Antibody variants against a Pseudomonas DUF7661 domain-containing protein

A tryptophan on a helix marks this site on the DUF7661 domain-containing protein from Pseudomonas. Acidic side chains line the same helical stretch, and a neighbouring loop adds valine, proline and phenylalanine. The binder is an antibody Fv, numbered sequentially along each chain. Structures and effects on binding are all computed, not measured, and reflect how a structure prediction model judges the interface.

Target sequence: MMIYDVFGKLLGVRKAGEHWQVFRVDTGEGKHSRMHEVVIPDFVTEGEIAAWLDDIYHESARGPHREVKRLQ

Starting Fv: VH: QVQLVQSGAEVKKPGASVKVSCKGSGYTSTVRFIHWVRQAPGQRLEWIGEIFKVRGLTKYNQKFKGRVTLTVDISASTAYMELSSLRSEDTAVYYCARLRYGPGGQGYDIWGQGTLVTVSS VL: DVVMTQSPLSLPVTPGEPASISCRSSQSLLNIYGLILLNWYLQKPGQSPQLLIYGASNRASGVPDRFSGSGSGTDFTLKISRVEAEDVGVYYCMQTLQFPYTFGQGTKVEIK

Modelled complex:
């Protein structure tokens, strides 16, 4: 599962079949829960996901967290 | 603040073409989709098409049957809608809008000011 | 095409009182992720449309809490708990489930 730092919040993304699934990831516990409200359409490529999450959450940008970064 | 500023009003004859521009400003790098919507006098809003700026991918309303071309100039932060073979029924205000995906859904959260296109013989 | 039908088409209102607008779709607007892809827009006189509600019930940024949306399946409602003079204009529902995206006829809200 890919992990992104989304303006200080950890989100996980994986492909299940042809669809993207988004998860909230707890720091240090390795647990995650499905975020059905966050949609990444099928046409979005893996390399575009960070920019896609940026668009969704850009209004939440604070201080040093000025961009979405892939961590793994 | 993201803003979309459209080109000015146009008067055209039937059979001509029109090209409307939609320039983004502010945080324009976050604008992934531009959609085009029109509103004829006294009528409901009508979807024309979309363009995904990152890859130039387009989808069109079949009602226009190849008369519409959507393009983007990334370096100028400007999207274009060209409508050819104009008819009097194409008289409308043409809007560009940003489709934003957010948690829980999607919608047009930023709209251009509109461009009146008048087609008259 | 998904047909969107609004009622009423004209809604005279008194400031301070509630108002309600109905929108019905020709098919369910529930997507595969469990989201309801129904928006509400207000077009004030002489202005571009502005987003009020997305996902059937989520207020867009800056929209007053007197606006609320509800509904499921094919049946949706926009409510204004206390109408203000600045709320006049034409209200549109729109679906974003499938292309072409389609709008309702509009509901003209005006002060009586």
């Amino acid at each position: 599962m890919m992990i992104y730092d989304v303006f200080g919040k950890l989100l996980g993304v994986r492909k299940a079949g042809e669809h993207w699934q988004v998860f909230r990831v707890d720091t240090g516990e390795g647990k995650h829960s499905r975020m059905h409200e966050v949609v990444i359409p099928d046409f979005v490529t893996e390399g575009e996901i960070a920019a896609w999450l940026d668009d969704i959450y850009h209004e939440s940008a604070r201080g040093p967290h000025r961009e979405v970064k892939r961590l793994q | 603040q993201v803003q979309l500023v459209q080109s000015g009003a146009e008067v055209k004859k039937p059979g001509a073409s029109v090209k409307v521009s939609c320039k983004g400003s502010g945080y324009t790098s976050t604008v992934r989709f531009i959609h085009w919507v029109r509103q004829a006098p006294g009528q409901r809003l009508e979807w024309i098409g979309e363009i995904f700026k990152v890859r130039g991918l387009t989808k069109y309303n079949q009602k226009f049957k190849g008369r519409v071309t959507l393009t983007v100039d990334i370096s100028a932060s400007t999207a274009y809608m060209e409508l050819s073979s104009l008819r009097s029924e194409d008289t409308a205000v043409y809007y560009c809008a940003r489709l934003r995906y957010g948690p829980g859904g999607q919608g047009y959260d930023i709209w251009g000011q509109g461009t009146l296109v008048t087609v008259s013989s | 095409d998904v047909v969107m039908t609004q009622s009423p088409l004209s809604l005279p209102v008194t400031p301070g009182e509630p108002a309600s607008i109905s929108c019905r779709s020709s098919q369910s607007l529930l997507n595969i992720y469990g989201l309801i892809l129904l928006n509400w827009y207000l077009q004030k006189p002489g202005q571009s449309p502005q987003l009020l509600i997305y996902g059937a019930s989520n207020r867009a940024s800056g929209v007053p809490d007197r606006f609320s949306g509800s509904g499921s399946g094919t049946d949706f409602t926009l409510k204004i708990s206390r109408v203000e003079a600045e709320d006049v204009g034409v209200y549109y529902c729109m679906q974003t489930l499938q292309f072409p995206y389609t709008f309702g006829q509009g509901t003209k809200v005006e002060i009586k």

In the starting design, which is the first reference, heavy Phe33 and Tyr101 lie against that tryptophan, target Trp52. Heavy Arg32, Arg55 and Arg100 form salt bridges with target Asp55, Glu48 and Glu59, respectively.

Trial 1, heavy T30S + light Y33L, comes out behind in the prediction. In the reference, heavy Thr30 rests on target His58 and light Tyr33 on target Val39. Both replacements are smaller and may cover less surface, but the variant cannot be placed reliably, and neither edit can be singled out.

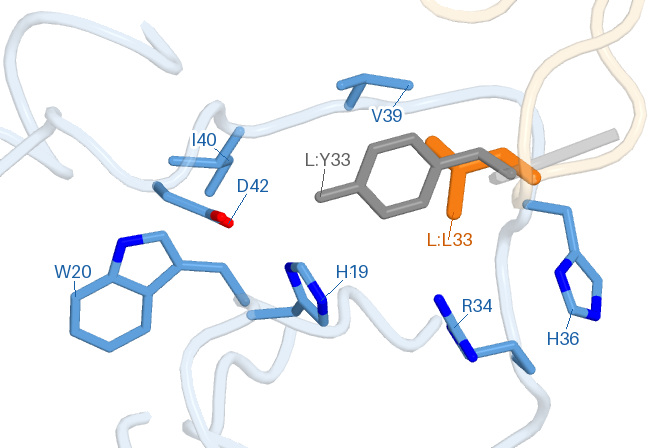
Light Y33L overlaid on the reference pose near target His36, Val39 and Ile40, with the old side chain gray, the new one orange and target residues blue. These views use one predicted model apiece and draw its polar contacts as dashes; only those that persist from model to model count as bonds in the text.

Trial 2, heavy F33L + R55N, is predicted to bind far worse. Heavy Phe33, in CDR-H1, contacts target Phe43 and Trp52. Heavy Arg55, in CDR-H2, pairs with target Glu48 and hydrogen-bonds to the backbone of Phe43. Leucine stays hydrophobic, whereas asparagine lacks arginine's charge and reach. The model settles on no clear binding arrangement.

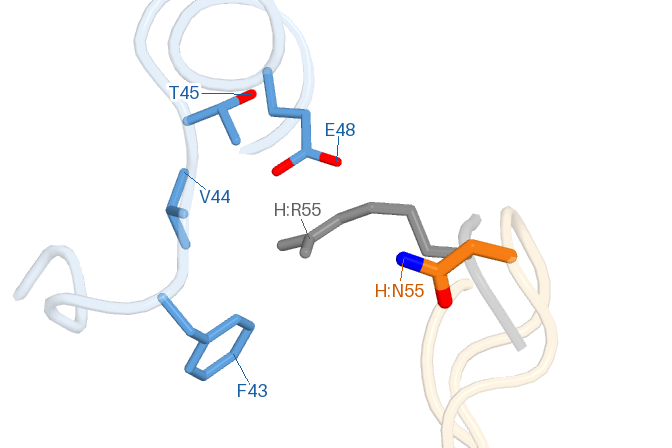
Heavy R55N overlaid on the reference pose, beside target Phe43 and Glu48.

Trial 3 makes heavy R55Y alone and is far less likely to bind, by the model. The variant's placement is uncertain, but the single edit shows that this position matters. Tyrosine can donate a hydrogen bond, yet it offers no positive charge to target Glu48, which plausibly accounts for the loss.

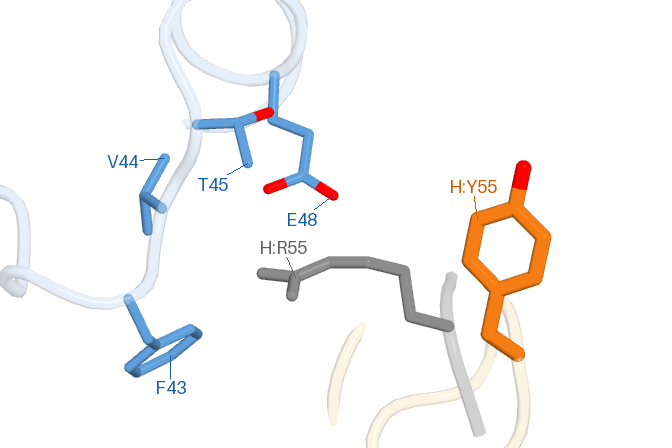
Heavy R55Y superimposed on the reference pose, with target Phe43, Thr45 and Glu48.

Trial 4, heavy T30Y + R55D, comes out far behind in the prediction. A bulky ring replaces the threonine beside target His58, and an acid replaces the arginine facing target Glu48. Repulsion between the two carboxylates is a reasonable guess, though there is no dependable structure to confirm it.

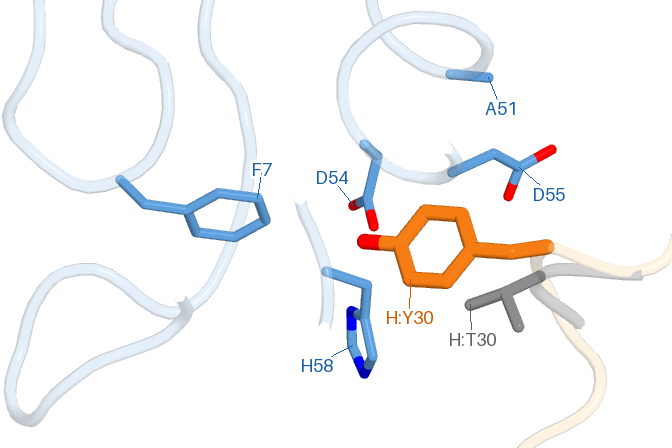
Heavy T30Y overlaid on the reference pose, near target Asp54, Asp55 and His58.

Trial 5 makes heavy F33L alone and is predicted to bind better. Leucine keeps the contacts with target Phe43 and Trp52, and heavy Tyr101 now also reaches target Val39. A smaller, more flexible side chain may let the surfaces settle together. The result also points to R55N as the damaging edit in trial 2. Heavy F33L is carried forward in the new reference.

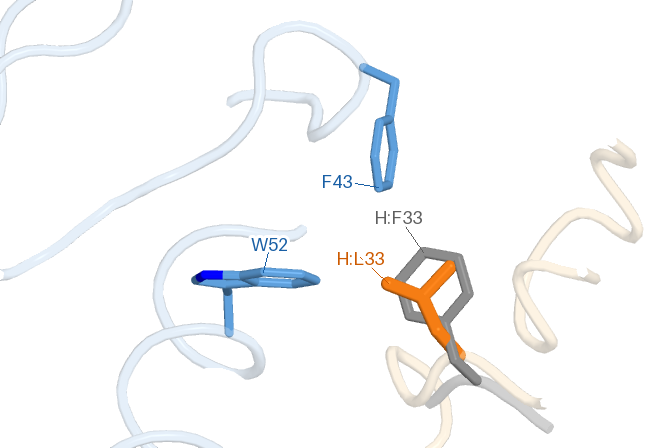
Heavy F33L against target Phe43 and Trp52.

In trial 6, heavy Y101D + light Y33H is predicted to be very harmful. Heavy Tyr101, in CDR-H3, spans target Val39, Pro41 and Trp52, and light Tyr33 also covers Val39. The edits bring a charge and a smaller polar ring to this nonpolar patch, probably a poor match, although the new contacts cannot be read with confidence.

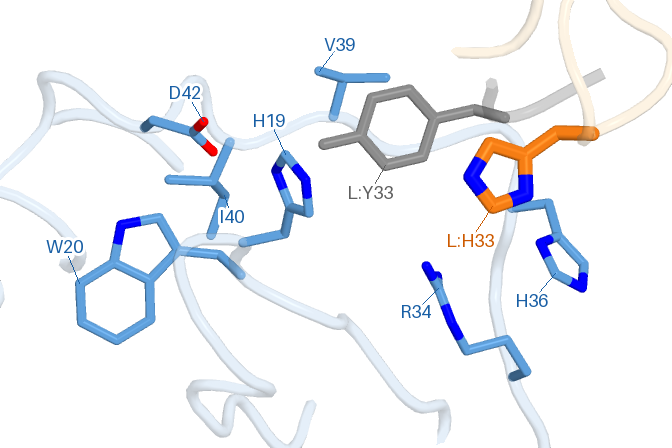
Light Y33H superimposed on the reference pose, near target His36, Val39 and Ile40.

Trial 7, heavy S29N + G104K, is less likely to bind, by the model. Heavy residue 29 only grazes target Asp55 in either form. Heavy Gly104 makes a backbone-to-backbone hydrogen bond with target Glu37, while lysine loses that bond and hardly meets the glutamate, despite their opposite charges. The close backbone approach may require glycine, though the paired edit leaves this unproven.

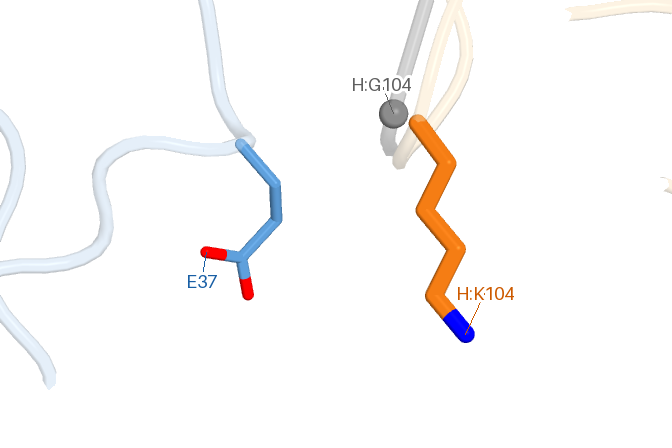
Heavy G104K beside target Glu37.

With heavy R55H + Y101M, trial 8 falls far behind in the prediction. Histidine is shorter than arginine and mostly neutral, so it is an unlikely partner for target Glu48. Methionine is hydrophobic but lacks the flat ring that covers target Val39, Pro41 and Trp52. Either loss could contribute, and the modelled complex is too uncertain to say more.

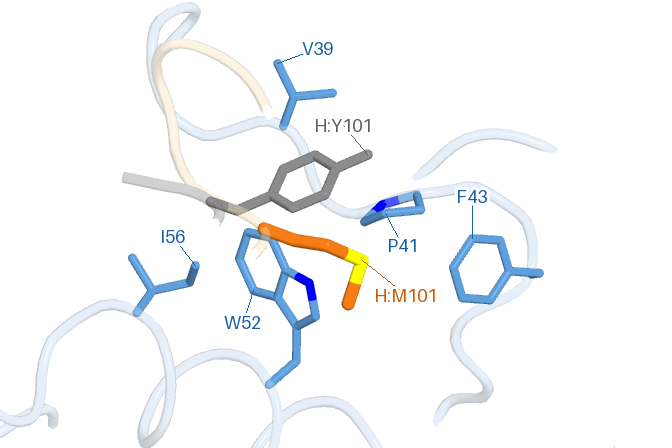
Heavy Y101M among target Val39, Pro41, Phe43, Trp52 and Ile56.

Trial 9, heavy R32F + L33V, is predicted to bind much worse. Heavy Phe32 lies against target Ala51 and Asp55 but cannot keep the salt bridge. The shorter heavy Val33 retains target Trp52 and loses Phe43, and heavy Tyr101 slips off target Val39. A new hydrogen bond from heavy Tyr27 to target His58 apparently does not compensate.

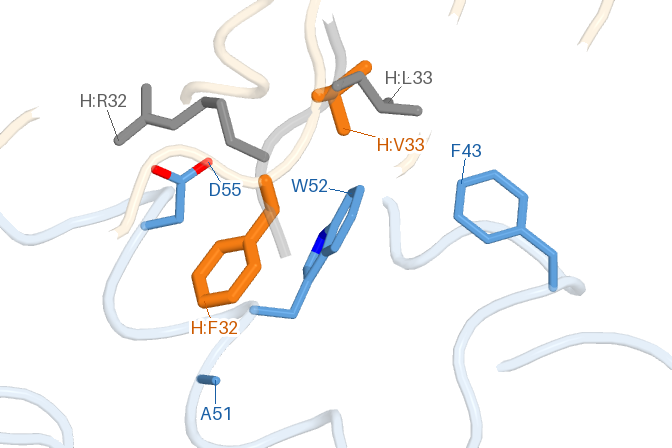
Heavy R32F + L33V with target Phe43, Ala51, Trp52 and Asp55.

Trial 10, heavy S29F, is far less likely to bind, by the model. The serine only brushes target Asp55, and phenylalanine finds no lasting target contact, so direct contacts explain little. Heavy Tyr101 again loses target Val39, suggesting that the large ring disturbs CDR-H1 or shifts how the antibody sits.

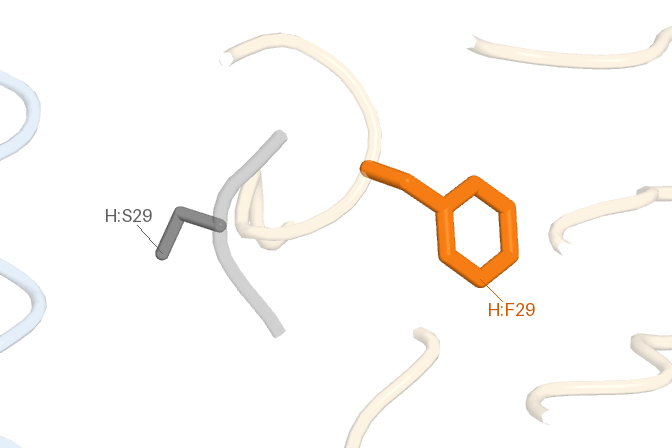
Heavy S29F with the reference binder laid onto the new pose, and no target residue near enough to draw.

Trial 11, heavy R32N + V54A, comes out ahead in the prediction. Heavy Asn32 trades the salt bridge to target Asp55 for a hydrogen bond, so a neutral polar partner appears sufficient here. Phenylalanine in trial 9 could offer no such bond. Heavy residue 54 stays at the fringe of target Glu48. The credit cannot be divided, and both edits enter the reference.

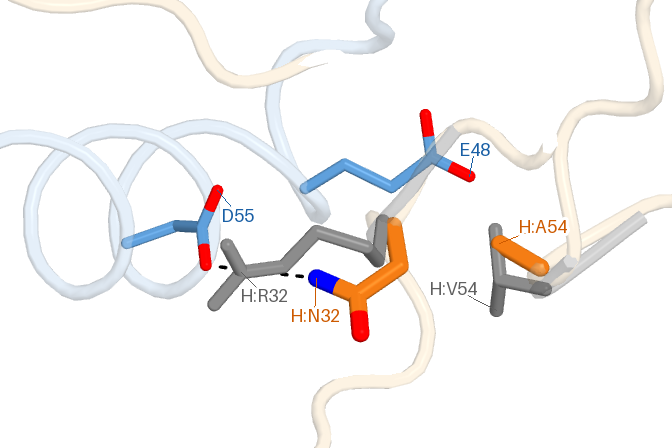
Heavy R32N + V54A with target Asp55 and Glu48.

In trial 12, heavy G102L + light A56V is predicted to be helpful. Heavy residue 102 skims target Glu37 and Ile56 both before and after, and light residue 56, in CDR-L2, has no consistent contact in either form. The contacts do not explain the gain. Both edits are carried into the reference.

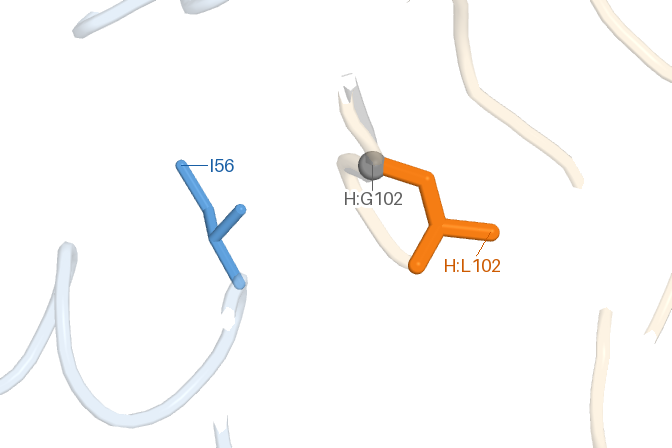
Heavy G102L near target Ile56.

Trial 13, heavy S29K + light L35Y, is predicted to bind worse. Both positions go from marginal to definite contact: heavy Lys29 forms a salt bridge with target Asp54, and light Tyr35 lies against target His36 and Glu37. Light Ile32, however, loses target His19. The added contacts may not repay that loss or the cost of stripping water from polar groups.

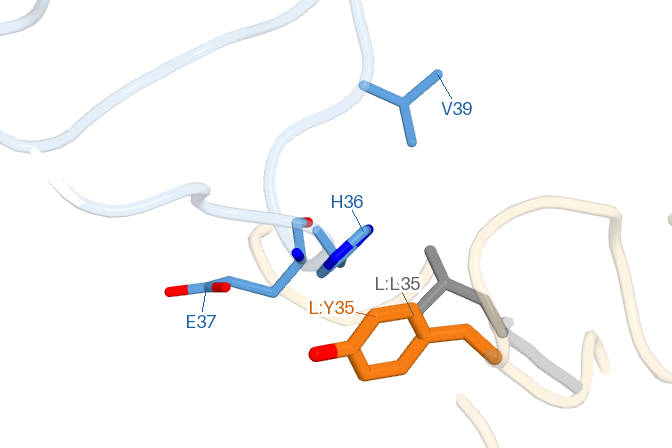
Light L35Y beside target His36, Glu37 and Val39.

Trial 14, heavy Y27A + P103L, lands far behind in the prediction. Alanine gives up heavy Tyr27's hydrogen bond to target Asp55 and its packing against Asp55 and His58. Heavy Leu103 still meets target Ile56 and Tyr57. Elsewhere, heavy Tyr101 gains target Ile56 and light Ile32 loses target His19. The missing tyrosine is a plausible cause, but so is the loss of proline's rigidity in CDR-H3.

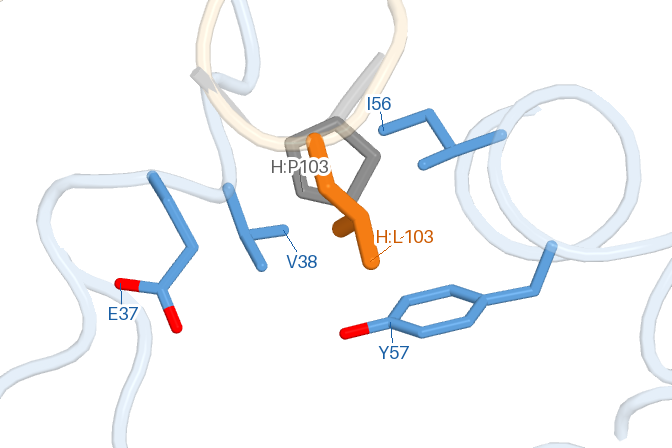
Heavy P103L with target Glu37, Val38, Ile56 and Tyr57.

Trial 15, heavy R55M + Y101A, is much less likely to bind, by the model. Methionine has much of arginine's length but cannot reproduce its bonds to target Glu48 and the Phe43 backbone. Alanine is too small to span target Val39, Pro41 and Trp52. No trustworthy arrangement emerges, consistent with the removal of these interactions.

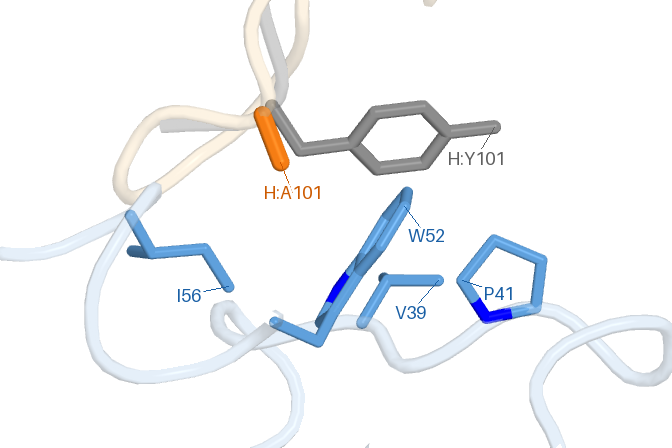
Heavy Y101A overlaid on the reference pose, with target Val39, Pro41, Trp52 and Ile56.

Trial 16, heavy L102G + P103L, is predicted to bind far worse. Heavy Gly102 loses the faint contact with target Ile56, and heavy Leu103 sits against target Glu37 and Tyr57 where proline covers Ile56 and Tyr57. Restoring glycine while removing proline may loosen the loop. Both variants containing P103L fare poorly, but neither isolates it.

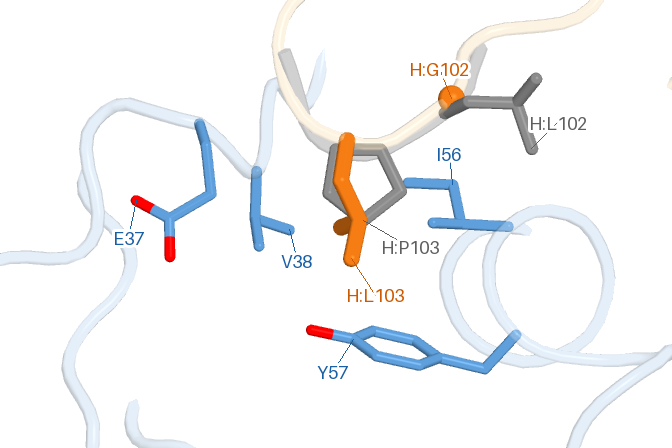
Heavy L102G + P103L near target Glu37, Val38, Ile56 and Tyr57.

The best design overall is that of trial 12, carrying heavy R32N + F33L + V54A + G102L and light A56V. It comes out far ahead of the start in the prediction, with a confidently modelled interface.

Final Fv: VH: QVQLVQSGAEVKKPGASVKVSCKGSGYTSTVNLIHWVRQAPGQRLEWIGEIFKARGLTKYNQKFKGRVTLTVDISASTAYMELSSLRSEDTAVYYCARLRYLPGGQGYDIWGQGTLVTVSS VL: DVVMTQSPLSLPVTPGEPASISCRSSQSLLNIYGLILLNWYLQKPGQSPQLLIYGVSNRASGVPDRFSGSGSGTDFTLKISRVEAEDVGVYYCMQTLQFPYTFGQGTKVEIK

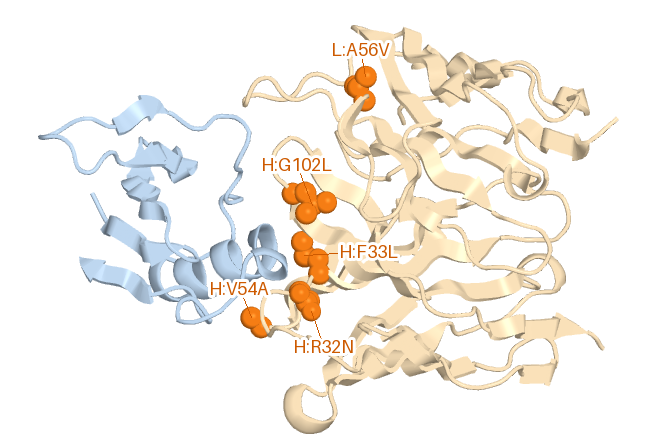
The whole final complex, with the target pale blue, the binder pale orange and side chains that differ from the start as orange spheres.

Against this target, the predictions favor a hydrophobic centre with polar partners for the surrounding acids. Target Phe43 and Trp52 take leucine at heavy 33 in preference to phenylalanine, with tyrosine at heavy 101 across Val39, Pro41 and Trp52. Heavy Val31 and Phe52 and light Tyr33 extend this cover. The clearest polar requirement is arginine at heavy 55, which serves both target Glu48 and the Phe43 backbone. Target Asp55 accepts hydrogen bonds from heavy Tyr27 and Asn32, while target Glu59 pairs with heavy Arg100, which no trial varies.

The predictions also favor keeping heavy Pro103 against target Ile56 and Tyr57, and heavy Gly104 at the Glu37 backbone, although the evidence for these, as for the tyrosines, comes from paired edits. They argue against replacing heavy Arg55, removing the interface tyrosines or enlarging heavy Ser29, even where a variant gains contacts at the rim.